# Editing a minibinder against a histidine-containing phosphotransfer protein

Our target is the histidine-containing phosphotransfer protein from Rhynchospora pubera.

Here is its sequence: MDVSQLQCTYSDLYSSIFSEGIVNEQFTVMQQLGDENDPCFVYEMAALFFNSVPTQIDELSKNLKQQVVEYKNIDVHVHTLKGASATFGAQRMINVCIDFLKYCCANDLQGCLKCIQQLNQEFLELKIKVEALFKVEKQIVAAGGSVPIVACKNT

And here is the minibinder we start from: MSKSERKRKINEKMVEQLVPYLYGAYPGYMDEEALEEAIKELRKEAEENPDAPREMLKEVFSGP

Computed backbone of the complex, before any changes:
């Protein structure tokens, strides 16, 4: 696959991830934080996030399955996850966290458990799509090409 | 743009990336003044320690 085909694939995938609401502008800004002095920044941050989210979802799930559910502790954790998701630009995960907090406030166990399922689904899709994007980006760089600029905030 | 200016702009963008964390992670019962103070402290720490924003981002993504 030549560089031009890789660049088109990257642009299409990036645009798709953004238009589907999987990510928002914060993800675009985060990708700009790496440079020649820190070229793996976004890969390092994404790896940290992708490695920690399954553990956090598991902890939330375990806390929801206790005999007496401590919704205050779950609320604190969901706020923290929402914050990390907002920093990464994971818009669909943010949206689930918003619903999750509503169910926490209502002591609605069924609603909270539904949000656990939704978090798993949205996280998996986020991870797969972002890792696919990173793979194509690395292929472009390895071929000596330039990574296309997609959805730039300014001209 | 000088190397010094480019690094400063990147550091500022890292700080701005952390602001959504503060808004997302704080419970709705915290008043707006407390959030603004937390943001000011974040920016002050970033000025005093240029490596702090990157380490804070690592902590944010590593989870509780």
């Amino acid at each position: 696959m030549d560089v031009s085909q890789l660049q088109c694939t990257y642009s299409d995938l990036y645009s798709s991830i953004f238009s589907e609401g999987i990510v928002n502008e914060q993800f675009t800004v985060m990708q700009q934080l790496g440079d020649e002095n820190d070229p793996c920044f976004v890969y390092e941050m994404a790896a940290l996030f992708f490695n920690s989210v399954p553990t956090q979802i598991d902890e939330l799930s375990k806390n929801l399955k206790q005999q007496v559910v401590e919704y205050k502790n779950i609320d604190v954790h969901v706020h923290t996850l929402k914050g990390a998701s907002a920093t990464f630009g994971a818009q669909r995960m943010i949206n689930v966290c918003i619903d999750f907090l509503k169910y926490c406030c209502a002591n609605d166990l069924q609603g909270c458990l539904k949000c656990i399922q939704q978090l798993n689904q949205e996280f998996l899709e986020l991870k797969i799509k972002v890792e696919a994007l990173f793979k194509v980006e690395k292929q472009i760089v390895a071929a000596g090409g330039s990574v296309p600029i997609v959805a730039c905030k300014n001209t | 743009m000088s190397k010094s200016e480019r690094k400063r702009k990147i550091n500022e963008k890292m700080v701005e990336q952390l602001v959504p964390y503060l808004y997302g992670a704080y419970p709705g019962y915290m008043d707006e003044e407390a959030l603004e103070e937390a943001i000011k402290e974040l920016r002050k720490e970033a000025e005093e320690n240029p490596d702090a924003p990157r380490e804070m981002l690592k902590e944010v993504f590593s989870g509780p």

Every structure and binding effect that follows is computed, and would have to be confirmed by experiment.

## Round 1: Glu41→Asp

We begin with Glu41→Asp in the binder's second helix, and predicted binding is unchanged. The edit shortens the side chain and keeps its negative charge. Neither version makes lasting contact with the target, so there is probably little at stake here. The starting design remains our parent sequence, the one we edit next.

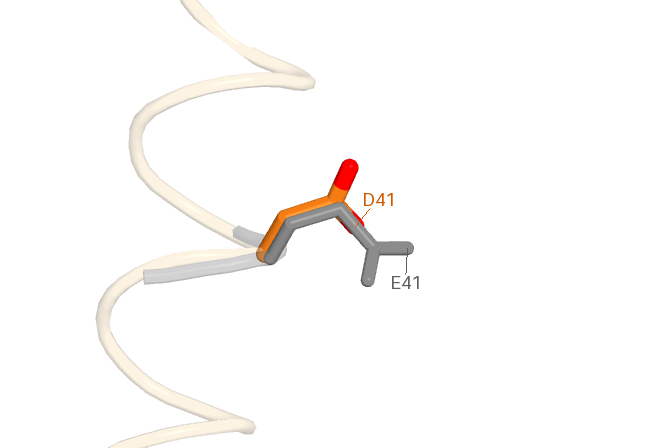
Glu41→Asp, with the old side chain in gray and the new in orange; target residues, blue in these close-ups, are too distant to appear here. Throughout, dashed lines are the polar contacts of just the one model drawn; some don't hold up in repeat predictions, and the text doesn't count them.

## Round 2: Phe61→Glu

Next comes Phe61→Glu in the third helix, which reduces predicted binding. Consider where the phenylalanine sits: in a largely hydrophobic pocket formed by the target's Met30, Met45, Leu48, Phe49, Thr87 and Phe88. Glutamate packs against only Met45 and Phe49. It adds hydrogen bonds to the target's backbone, but these probably cannot repay the lost packing and the cost of burying a charge. We keep phenylalanine.

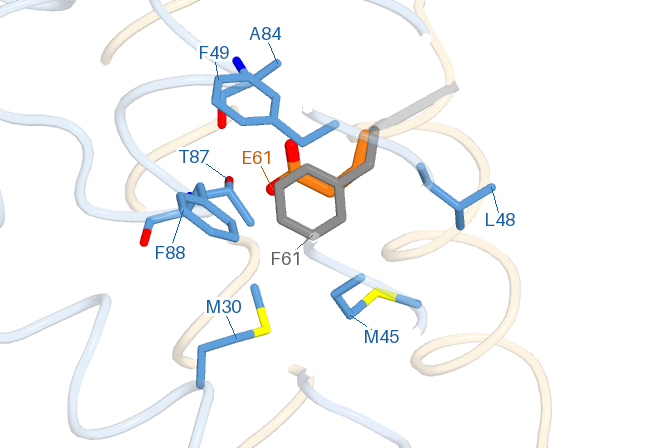
Phe61→Glu among target residues including Met45, Phe49 and Phe88.

## Round 3: Pro27→Asn

With Pro27→Asn, in the loop after the first helix, predicted binding improves. Proline only grazes the target's His79, whereas asparagine hydrogen-bonds to it through the backbone. Nearby, the binder's Tyr29 gains packing against His79 and hydrogen bonds to the target's Asp75 and His79. Proline restricts the backbone, so removing it may let the loop settle against the target. Asn27 joins the parent sequence.

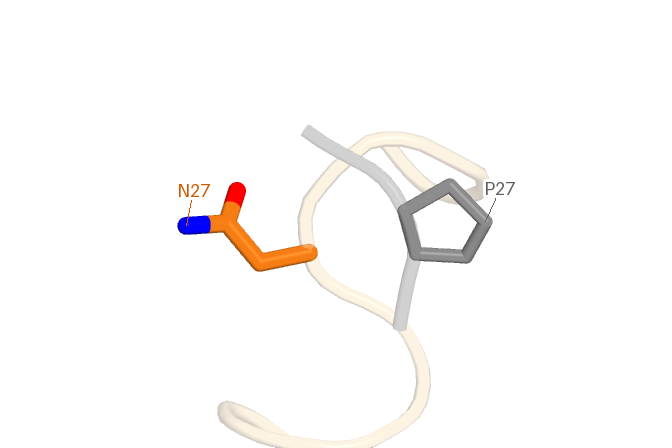
Pro27→Asn, with the old binder laid onto the new pose and no target residue near enough to draw.

## Round 4: Lys3→Arg

Lys3→Arg, at the beginning of the first helix, leaves predicted binding unchanged. Lysine has no persistent partner on the target, and arginine merely brushes the target's Asn37. So light a touch seems to add nothing, and we set the edit aside.

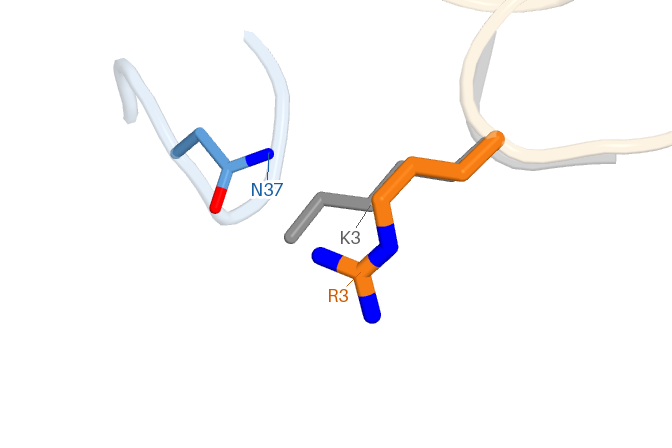
Lys3→Arg beside the target's Asn37.

## Round 5: Pro20→Val

Now take Pro20→Val, within the first helix: predicted binding is improved. Both residues rest against the target's Gln26 and Ala86, so we look to the neighbors. Relative to the parent sequence, the binder's Tyr21 gains packing on target Ala84, and the backbones of binder Gly24 and Ala25 gain hydrogen bonds to target Lys82 and His79, respectively.

Other hydrogen bonds disappear: binder Gln17 to the backbone of target Gln26, binder Asn27 to target His79, and binder Tyr29 to target Asp75. Proline tends to distort a helix, so replacing it plausibly seats this stretch better overall. We carry Val20 forward.

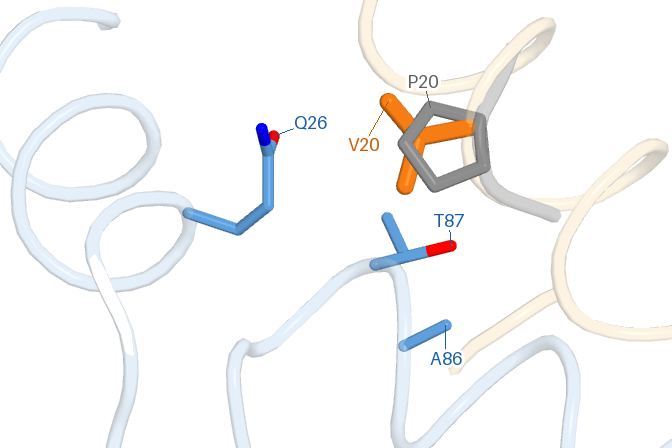
Pro20→Val with the target's Gln26, Ala86 and Thr87.

## Round 6: Lys13→Glu

Lys13→Glu reverses a charge on the first helix, and predicted binding is unchanged. Lysine lies against the target's Leu33, which glutamate hardly reaches. The binder's Gln17 also loses its hydrogen bond to the backbone of target Thr87. Apparently the interface can absorb both losses, but with nothing gained, Lys13 stays.

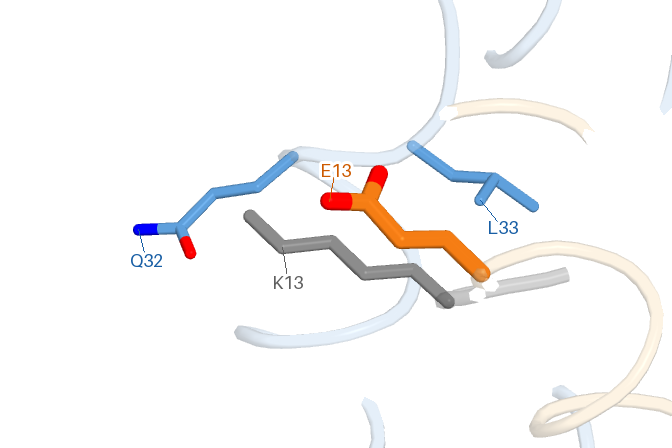
Lys13→Glu next to the target's Gln32 and Leu33.

## Round 7: Lys3→Arg

Lys3→Arg comes up again, now on a parent sequence containing Val20, and predicted binding is again unchanged. As before, a lysine with no stable contact gives way to an arginine that skims the target's Asn37. We retain lysine.

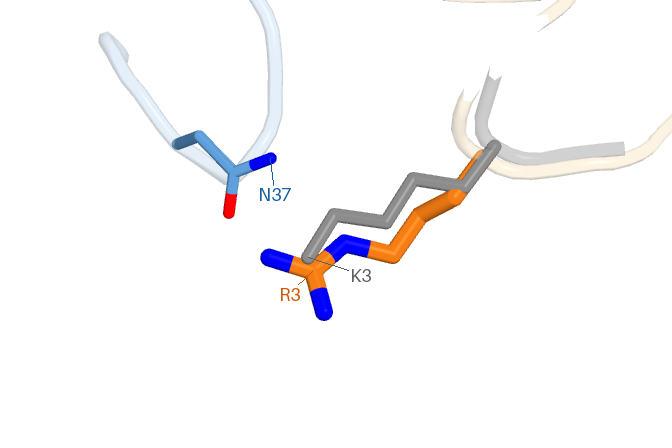
The repeated Lys3→Arg edit near the target's Asn37.

## Round 8: Val20→Ile

What about Val20→Ile? Predicted binding is unchanged. Isoleucine is branched like valine and one carbon larger, and it meets the same target residues, Gln26 and Ala86. This fits the idea that the earlier gain came from removing proline. Valine remains in place.

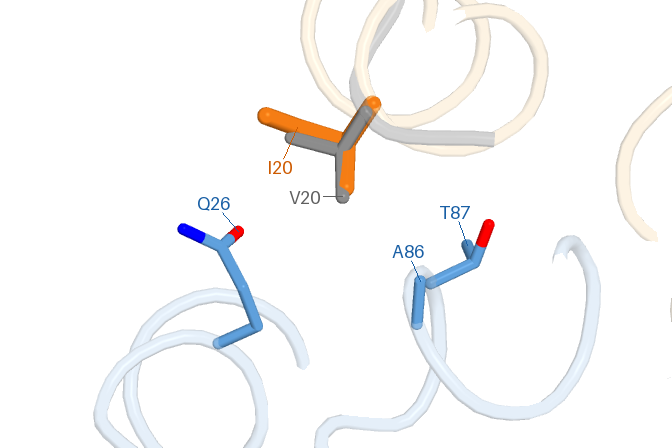
Val20→Ile with the target's Gln26, Ala86 and Thr87.

## Round 9: Ser62→Ala

Back on the third helix, Ser62→Ala makes no real difference to predicted binding. Serine lightly touches the target's Leu48 and Ser52; alanine does likewise and just reaches Gln56. Next door, the binder's Phe61 loses its packing on target Met30. Neither that contact nor the serine hydroxyl appears essential, and the parent sequence stands.

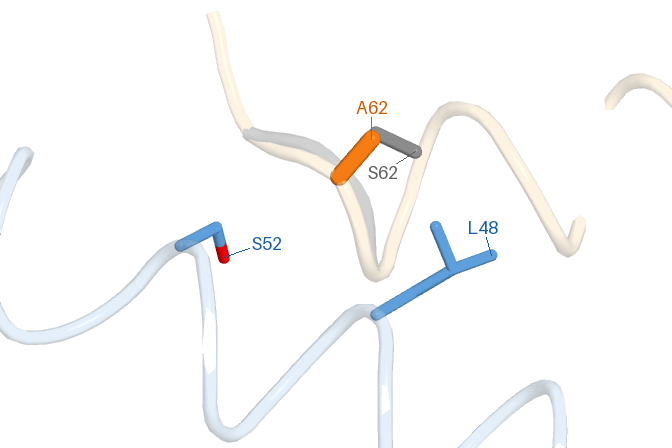
Ser62→Ala beside the target's Leu48 and Ser52.

## Round 10: Lys58→Arg

Lys58→Arg, also on the third helix, reduces predicted binding. Its own contacts do not tell us why: both residues form a salt bridge with the target's Glu44 and lie across Met45 and Leu48.

Elsewhere, the binder's Arg54 loses its salt bridge to that same Glu44, and binder Tyr26 and Tyr29 lose their packing on target His79 and Leu101, although binder Leu57 gains contact with target Phe41. The bulkier arginine may disturb how the rest of the binder sits. We stay with lysine.

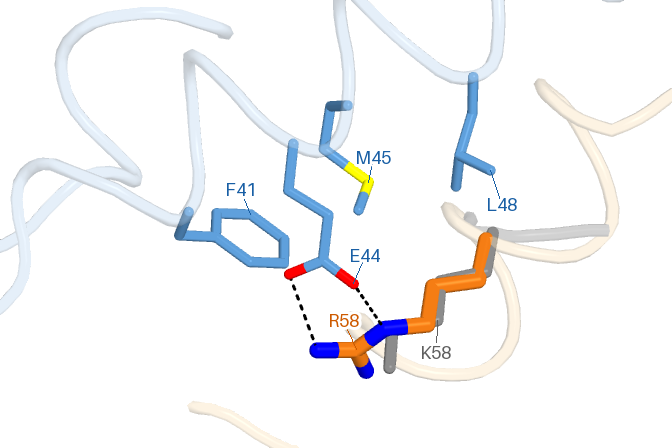
Lys58→Arg with the target's Phe41, Glu44, Met45 and Leu48.

## Round 11: Lys58→Trp

With Lys58→Trp, predicted binding is reduced as well. Tryptophan still covers the target's Met45 and Leu48, but it has no charge to pair with Glu44. Packing is also lost between binder Tyr26 and target His79, and between binder Phe61 and target Met30. The missing charge and the added bulk could both contribute, and we discard the edit.

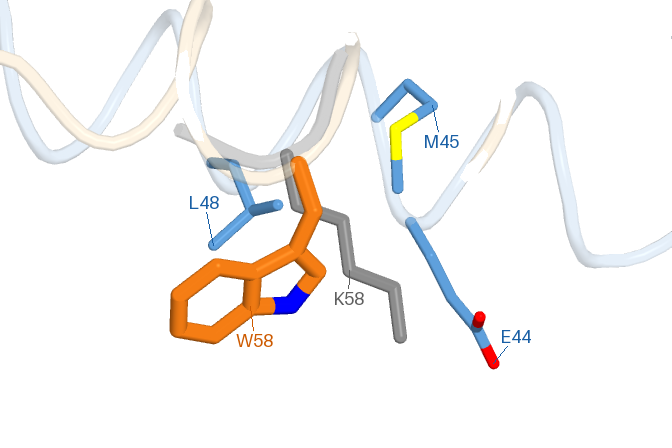
Lys58→Trp with the target's Glu44, Met45 and Leu48.

## Round 12: Tyr21→Leu

We return to the first helix for Tyr21→Leu, and predicted binding is greatly reduced. Tyrosine spreads over the target's Thr80, Gly83 and Ala84, while its backbone hydrogen-bonds to Thr87. Leucine retains only the Gly83 contact. The binder's Tyr26 and Tyr29 also come away from target His79 and Leu101.

Glycine and alanine leave a shallow space on a helix surface. A broad aromatic ring probably covers it in a way that the shorter, branched leucine cannot. Tyr21 stays.

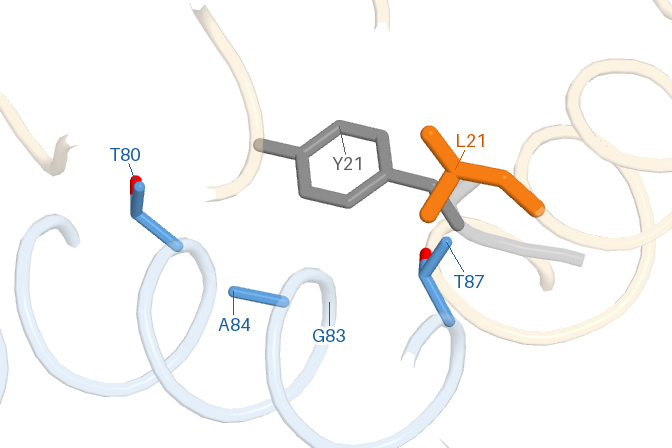
Tyr21→Leu against the target's Thr80, Gly83, Ala84 and Thr87.

## Round 13: Pro64→Ser

At the binder's C-terminus, Pro64→Ser leaves predicted binding unchanged. Proline leans on the target's Gln56 and His77, while serine finds no lasting partner. The binder's Gln17 also gives up its hydrogen bond to the backbone of target Thr87. These contacts seem to contribute little, and the parent sequence stays as it is.

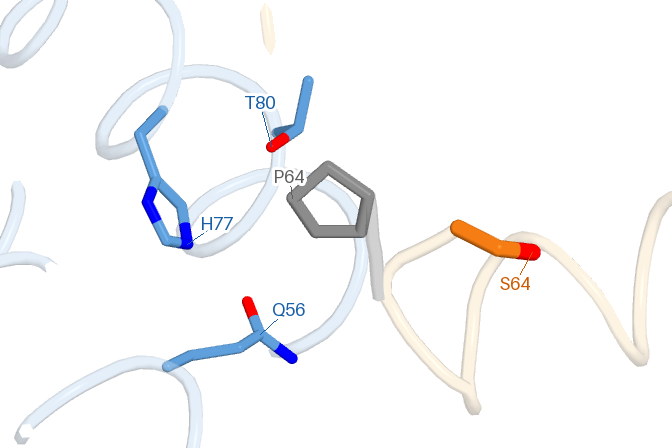
Pro64→Ser near the target's Gln56, His77 and Thr80.

## Round 14: Phe61→Met

For Phe61→Met, predicted binding is unchanged. Methionine keeps the packing on the target's Met45, Phe49, Thr87 and Phe88, drops Met30 and Leu48, and picks up Ala84. The backbone of binder Gln17 also gains a hydrogen bond to target Thr87. A long, flexible hydrophobic chain can apparently stand in for the ring, but it offers no advantage, so we keep Phe61.

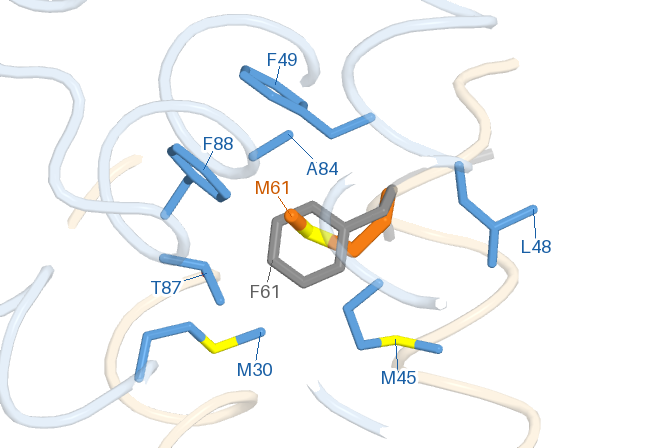
Phe61→Met among target residues including Met45, Phe49, Ala84, Thr87 and Phe88.

## Round 15: Lys58→Phe

Lys58→Phe gives reduced predicted binding. The ring preserves packing on the target's Met45 and Leu48, but target Glu44 loses its salt bridges to both this position and the binder's Arg54. The backbone hydrogen bond from binder Tyr21 to target Thr87 goes too. Recall that arginine kept the charge and still fell short, so the site seems to prefer a side chain that is both slender and positive. Lysine remains.

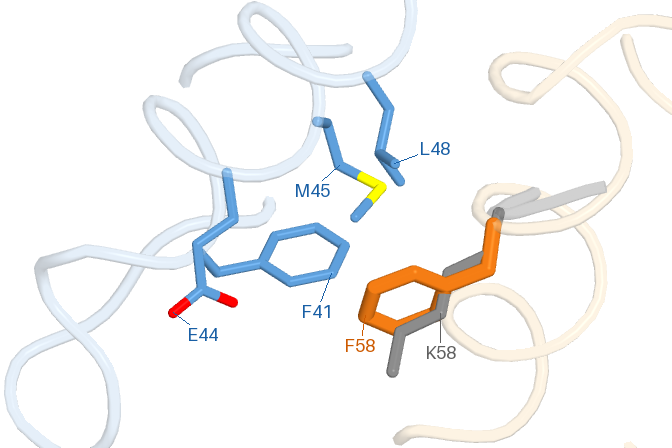
Lys58→Phe with the target's Phe41, Glu44, Met45 and Leu48.

## Round 16: Phe61→Leu

With Phe61→Leu, predicted binding is reduced. Leucine reaches the target's Met45, Phe49 and Phe88, but misses Met30, Leu48 and Thr87, and the binder shifts position. Its Ile10 gains packing on target Gln32 and Leu33, and its Lys13 on target Val29. Meanwhile its Met14 leaves target Phe41, and its Gln17 loses hydrogen bonds to target Gln26 and Thr87.

Notice that phenylalanine and methionine both pack against Thr87, while leucine and glutamate do not. That suggests reach matters along with hydrophobicity. We do not adopt the edit.

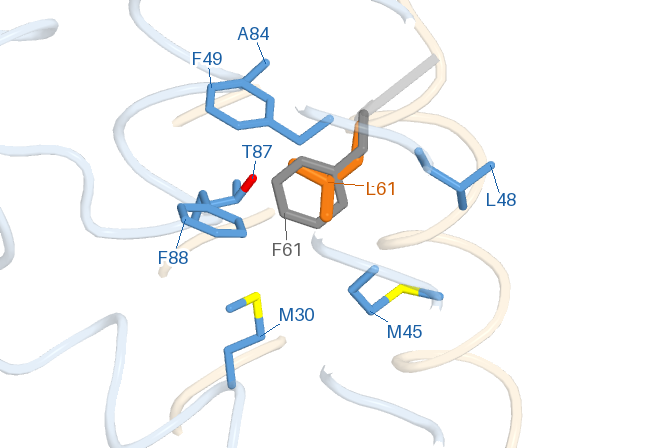
Phe61→Leu among target residues including Met45, Phe49, Thr87 and Phe88.

## What this target wants from a binder

The best design carries Pro27→Asn and Pro20→Val, and its predicted binding is improved over the start, with a confidently modelled interface.

Here is its sequence: MSKSERKRKINEKMVEQLVVYLYGAYNGYMDEEALEEAIKELRKEAEENPDAPREMLKEVFSGP

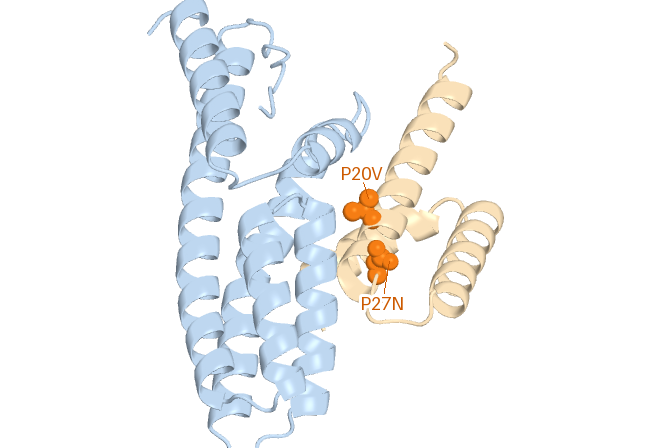
The whole final complex, with the target in pale blue, the binder in pale orange and the side chains of Val20 and Asn27 as orange spheres.

So what do the predictions favor? Above all, they favor keeping the binder's Tyr21 over the target's Gly83 and Ala84, where leucine causes the largest predicted loss. At binder position 61, they favor a hydrophobic side chain with enough reach for the pocket, phenylalanine or methionine. At position 58 they favor lysine, which lies across target Met45 and Leu48 and shares target Glu44 with the binder's Arg54.

They also favor valine or isoleucine at binder position 20 and asparagine at 27, probably because this stretch fits the target around His79 better without proline. Binder positions 3, 13, 41, 62 and 64 tolerate the edits tried, without benefit. What the predictions steer us away from is proline at 20 or 27, leucine at 21, bulkier side chains at 58, and leucine or glutamate at 61.